# An antibody Fv against a Lactobacillales FeS cluster biogenesis protein

We start with an antibody Fv whose heavy- and light-chain loops sit across strands, loops and a short helix of its target, an FeS cluster biogenesis domain-containing protein from Lactobacillales. Every structure and outcome here is a computed prediction, untested by experiment.

The target: MKLFFSNKAINKLQSLSQLEHICLNDTQYLHISNEQEVDLVLRTNETDFSAYDEVLETHIGQVHVRKSALKFLGHDNRIDFDDFRQVFVLIVDGHVMNDNIYLQKAS

The starting design: VH: QVQLVQSGAEVKKPGASVKVSCKASGYTFTTFIIHWVRQAPGQGLEWMGRIFPRGGYTKYAPRLQDRVTMTRDTSTSTVYMELSSLRSEDTAVYYCARLSESPEVPEAVWGQGTTVTVSS VL: DVVMTQSPLSLPVTLGQPASISCKSSQSLLKISDDYYVNWFQQRPGQSPRRLIYKASNRASGVPDRFSGSGSGTDFTLKISRVEAEDVGVYYCMQSSSQLDTFGQGTRLEIK

Binder residues carry H: or L: for the heavy or light chain, and target residues have no prefix. Numbering is sequential along each chain.

At the centre, H:Arg50, H:Leu99, L:Ser96 and L:Asp101 hydrogen-bond to the stretch from Gly94 to Val96. On one side, CDR-H2 meets the helix around Phe72; on the other, CDR-L1 lies over Asp80 and Ile91. Each round is compared with the best design so far, our baseline.

## Round 1: H:E101R and L:S96Q

H:Glu101 rests on Gly94, while L:Ser96 touches His95 and hydrogen-bonds to the backbones of Gly94 and Val96. With arginine and glutamine in their places, the predicted grip is far looser, so the baseline stays.

Neither new residue can be placed reliably. Glutamine may crowd the central hydrogen bonds, but we cannot separate the substitutions.

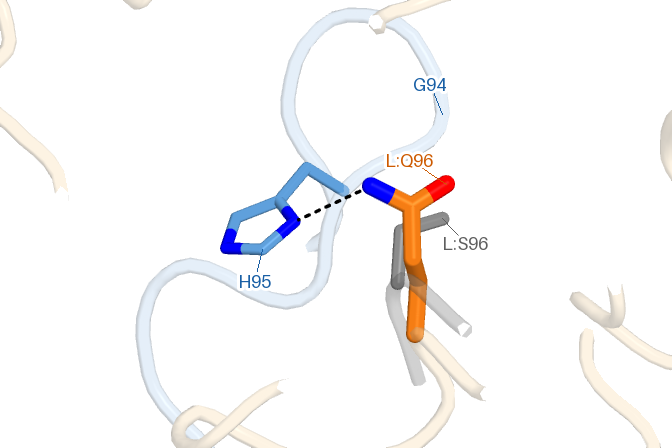
L:S96Q beside Gly94 and His95, with the old side chain gray, the new one orange and target residues blue. In every panel, a dashed line is a polar contact in that particular model; the text counts only contacts that most of the models share.

## Round 2: L:I32V and L:M94L

L:Ile32 lies against Asp80 and Ile91, and L:Met94 grazes His95. The variant shows essentially unchanged predicted binding, and we set it aside.

Valine keeps isoleucine's partners and leucine makes no lasting contact, so probably little of value changes.

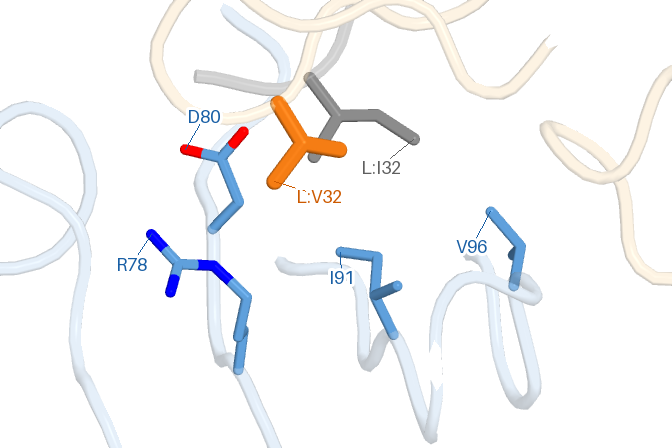
L:I32V near Arg78, Asp80, Ile91 and Val96.

## Round 3: L:Q99L

In CDR-L3, L:Gln99 runs along Met97, Asn98 and Asp99, hydrogen-bonding to the last. Leucine is predicted to enhance affinity, and it enters the baseline.

It loses that bond but keeps those neighbours and adds Val96. Nonpolar packing seems to be worth more here, although heavy-chain contacts also shift.

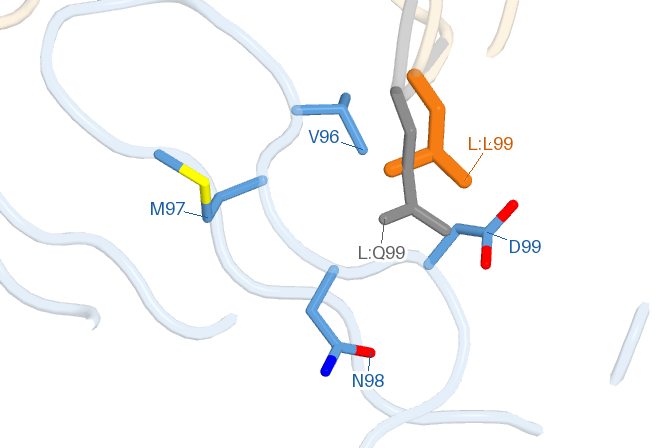
L:Q99L alongside Val96, Met97, Asn98 and Asp99.

## Round 4: H:E104I

In CDR-H3, H:Glu104 forms a salt bridge with Lys2. With isoleucine, the modelled grip is looser, so glutamate stays.

Isoleucine still touches Lys2 but cannot pair with its charge, which likely explains the loss.

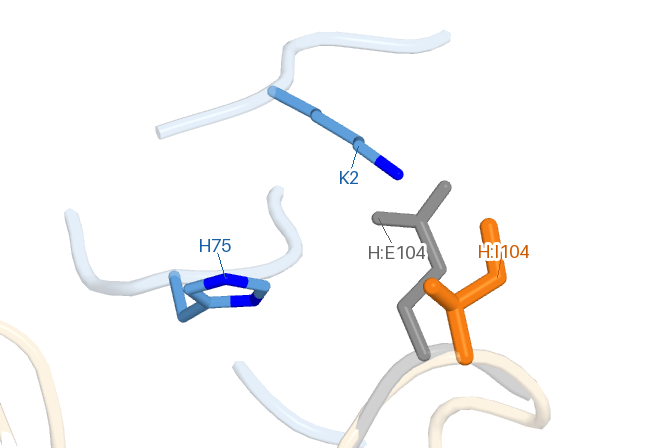
H:E104I near Lys2 and His75.

## Round 5: L:S97R and L:S98M

Both of these CDR-L3 serines only brush Val96. The variant shows poorer predicted binding and is dropped.

Methionine remains marginal, while arginine makes a salt bridge with Asp82 and L:Leu30 loses its contact there. Arginine may displace its neighbour; a new salt bridge does not guarantee a gain.

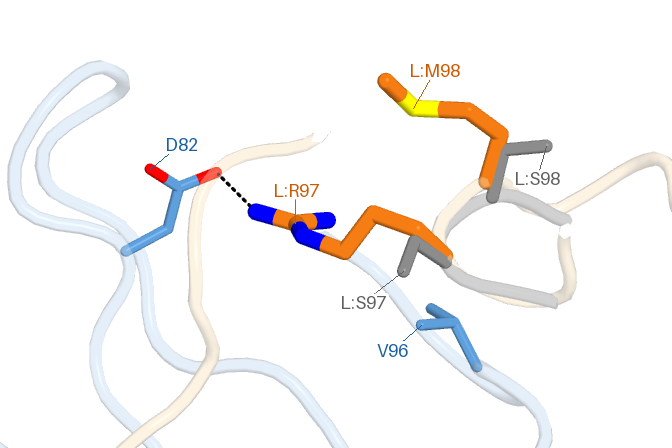
L:S97R and L:S98M with Asp82 and Val96.

## Round 6: L:I32S and L:S33E

Back in CDR-L1, L:Ile32 touches Asp80 and Ile91, and the L:Ser33 backbone hydrogen-bonds to Asp80. Together, the substitutions are computed to be affinity-enhancing, and both join the baseline.

L:Ser32 hydrogen-bonds to Arg78 and Asp80, while L:Glu33 reaches Phe4 and Ser6 and bonds to Asn7. Polar side chains plausibly suit this largely polar patch, though the credit belongs to the pair.

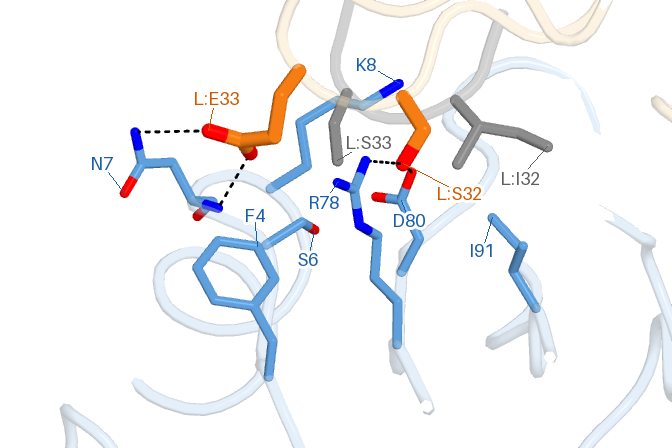
L:I32S and L:S33E among Phe4, Ser6, Asn7, Arg78 and Asp80.

## Round 7: H:F32V and L:S97T

H:Phe32, in CDR-H1, leans on His75 and Asp93; L:Ser97 skims Val96. The variant's predicted grip is looser, and we keep neither substitution.

Valine scarcely reaches His75, H:Thr31 loses its backbone pairing with that residue, and L:Thr97 adds nothing evident. Losing the aromatic ring is the likelier cause.

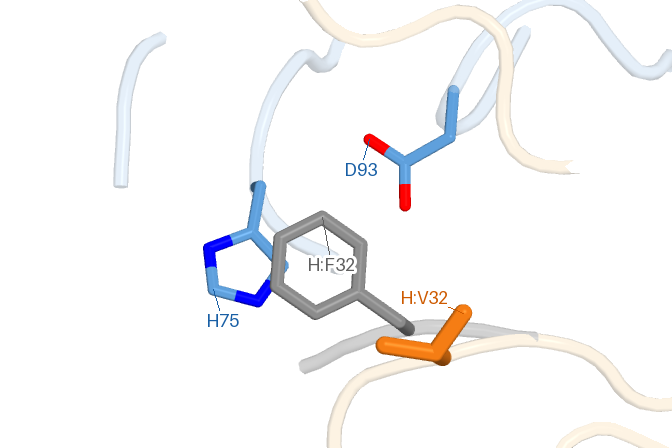
H:F32V beside His75 and Asp93.

## Round 8: H:S102N and L:L30V

H:Ser102 lightly touches His75, Asp76 and Asp93, and L:Leu30 grazes Val89, Ile91 and Val96. The variant shows poorer computed binding, so the baseline holds.

Asparagine settles against Asp76 and valine just reaches Asp82. H:Glu101 loses its backbone bond to Asp93, suggesting that CDR-H3 is disturbed.

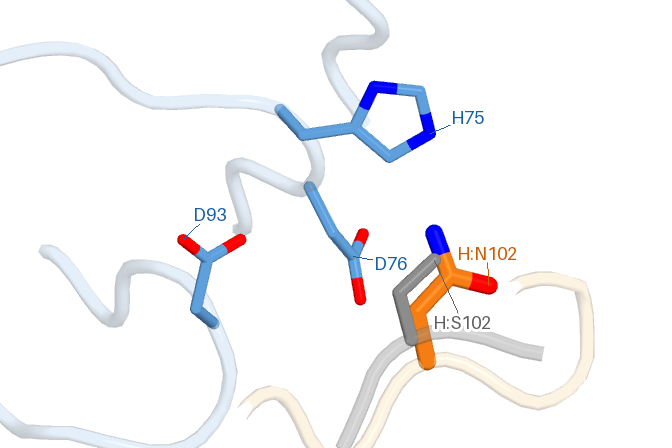
H:S102N near His75, Asp76 and Asp93.

## Round 9: H:F52L

In CDR-H2, H:Phe52 covers Lys71 through Gly74, along with Met97. Leucine is an affinity-enhancing change in the prediction, and we carry it forward.

It keeps all these partners except Lys71, while H:Tyr57 gains a bond to the Met97 backbone and H:Ile33 reaches His95. A smaller hydrophobic side chain may let its neighbours settle closer.

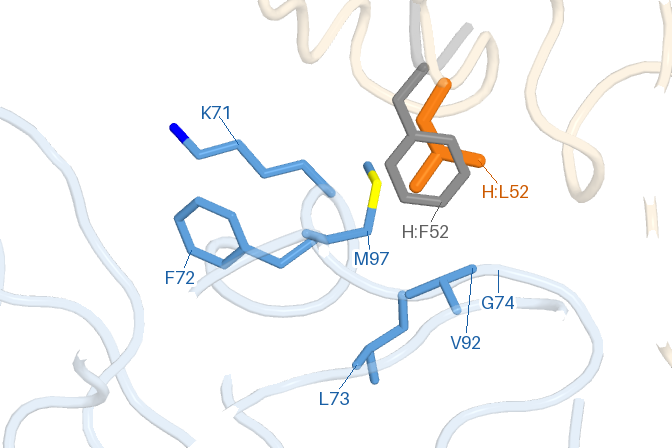
H:F52L with Lys71 through Gly74, Val92 and Met97.

## Round 10: H:S102K and L:D35N

H:Ser102 now rests on Asp76, and L:Asp35, in CDR-L1, forms a salt bridge with Arg78. The variant's modelled grip is looser, and it is dropped.

Lysine pairs with Asp76 but approaches the like-charged Lys2, and the H:Glu101 backbone bond to Asp93 disappears. Asparagine lets go of Arg78. Either substitution could be responsible.

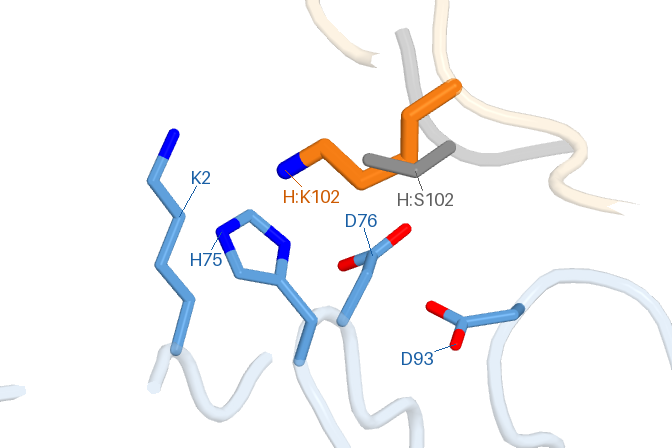
H:S102K among Lys2, His75, Asp76 and Asp93.

## Round 11: H:S102K and L:D35Y

Lysine again replaces the serine on Asp76, and now tyrosine replaces the aspartate paired with Arg78. This variant shows poorer predicted binding, leaving the baseline in place.

Lysine meets the same mixed charges, and tyrosine finds no stable partner. Repulsion from Lys2 and the lost Arg78 bridge both remain possible causes.

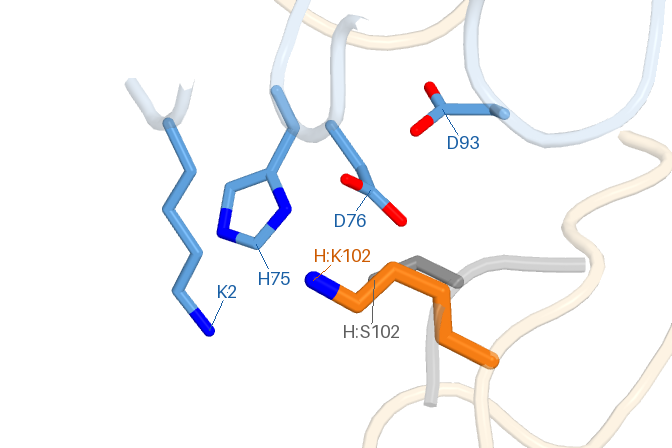
H:S102K near Lys2 and Asp76, with His75 and Asp93.

## Round 12: H:E101Q and L:K31I

H:Glu101 touches Gly94 and bonds backbone to backbone with Asp93; the L:Lys31 backbone bonds to Lys8. The pair is predicted to be roughly affinity-neutral and is not kept.

Glutamine preserves glutamate's contacts and adds a bond to Gly94, while isoleucine trades Lys8 for Ile91. Neither original charge appears essential.

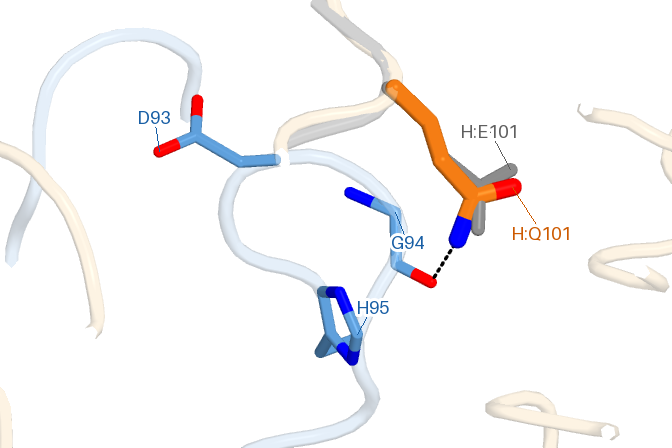
H:E101Q beside Asp93, Gly94 and His95.

## Round 13: H:L52Y and H:R54F

H:Leu52 lies against Phe72 through Gly74 and Met97, while H:Arg54 touches Leu70 and bonds to the Leu73 backbone. With aromatics at both positions, the predicted grip is far looser, so the baseline stays.

Tyrosine retains only Phe72 and Met97; phenylalanine meets Leu70 and Lys71 without arginine's hydrogen bond. The rings may be too bulky, which would fit the earlier preference for H:Leu52 over phenylalanine.

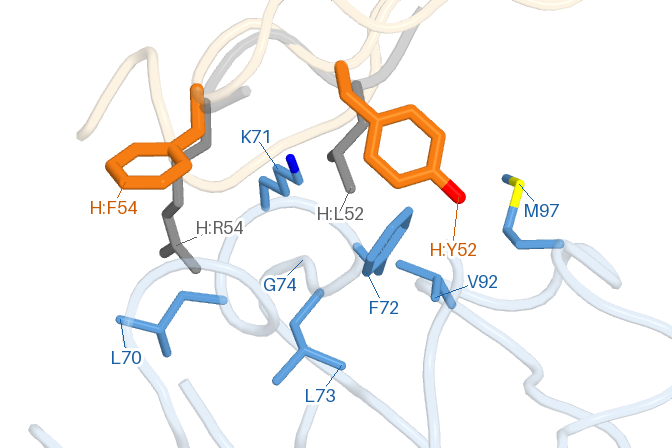
H:L52Y and H:R54F with Leu70 through Gly74, Val92 and Met97.

## Round 14: H:G55Q and H:E101N

H:Gly55, in CDR-H2, hardly reaches Lys71, and H:Glu101 contacts Asp93 and Gly94. The variant shows about the same computed binding, and we set it aside.

Glutamine rests on Lys71 and asparagine keeps the Asp93 backbone bond. H:Leu52 and H:Tyr57 lose interactions with Met97, perhaps offsetting any gain.

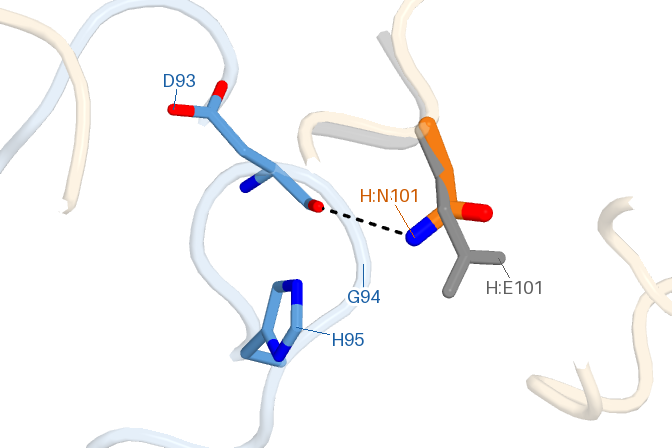
H:E101N beside Asp93, Gly94 and His95.

## Round 15: H:G55W

Now tryptophan replaces that glycine near Lys71. The substitution is modelled as roughly affinity-neutral, and glycine stays.

The ring lies against Lys67 and Lys71, but H:Leu52 loses Phe72 and Met97. Contact at the edge seems to come at the expense of packing further in.

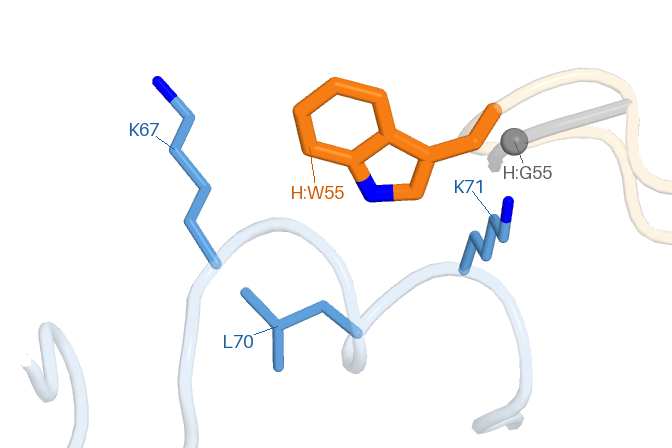
H:G55W near Lys67, Leu70 and Lys71.

## Round 16: L:K31E

Here we reverse the charge of L:Lys31, whose backbone bonds to Lys8. The predicted grip is not appreciably tighter or looser, so lysine stays.

Glutamate makes the same backbone bond, which probably explains why charge matters little.

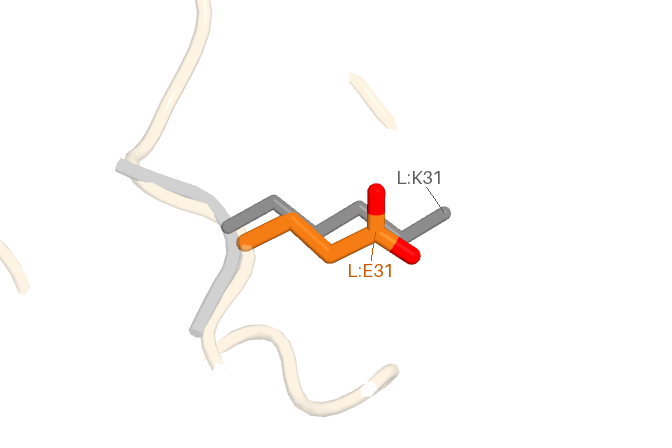
L:K31E, with no target residue close enough to draw.

## What the predictions favor

The best design carries L:Q99L, L:I32S, L:S33E and H:F52L. Its interface is confidently modelled, and its predicted binding is far better than at the start.

Its sequence: VH: QVQLVQSGAEVKKPGASVKVSCKASGYTFTTFIIHWVRQAPGQGLEWMGRILPRGGYTKYAPRLQDRVTMTRDTSTSTVYMELSSLRSEDTAVYYCARLSESPEVPEAVWGQGTTVTVSS VL: DVVMTQSPLSLPVTLGQPASISCKSSQSLLKSEDDYYVNWFQQRPGQSPRRLIYKASNRASGVPDRFSGSGSGTDFTLKISRVEAEDVGVYYCMQSSSLLDTFGQGTRLEIK

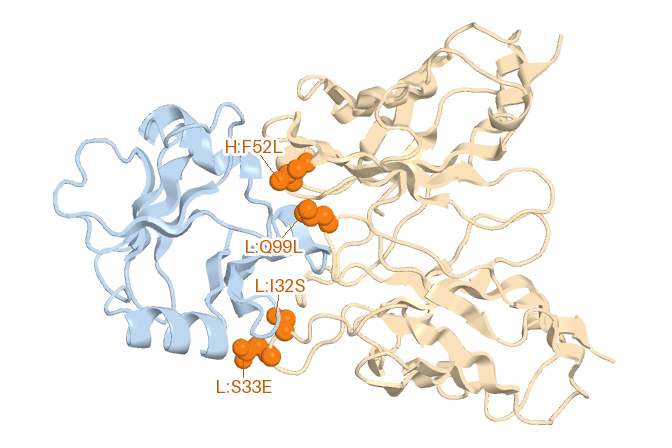
The whole final complex, with the target pale blue, the binder pale orange and side chains that differ from the start as orange spheres.

So what does this target want? The predictions favor a hydrogen-bonded centre along Asp93 to Val96, held by H:Arg50, L:Ser96, L:Asp101 and the CDR-H3 backbone. Around Met97 they favor medium-sized hydrophobic side chains, H:Leu52 and L:Leu99, and against His75 probably the ring of H:Phe32.

Further out, they favor polar partners: L:Ser32 with L:Glu33 near Arg78, Asp80 and Asn7, an acid at H:Glu104 for Lys2, and probably another at L:Asp35 for Arg78. H:Gly55 and L:Lys31 tolerate the replacements tried, and H:Glu101 accepts amides.

They discourage aromatics at H:Leu52 and H:Arg54 together, and larger side chains at H:Ser102 or L:Ser96 through L:Ser98. Those warnings come from paired substitutions, so each position's share remains uncertain.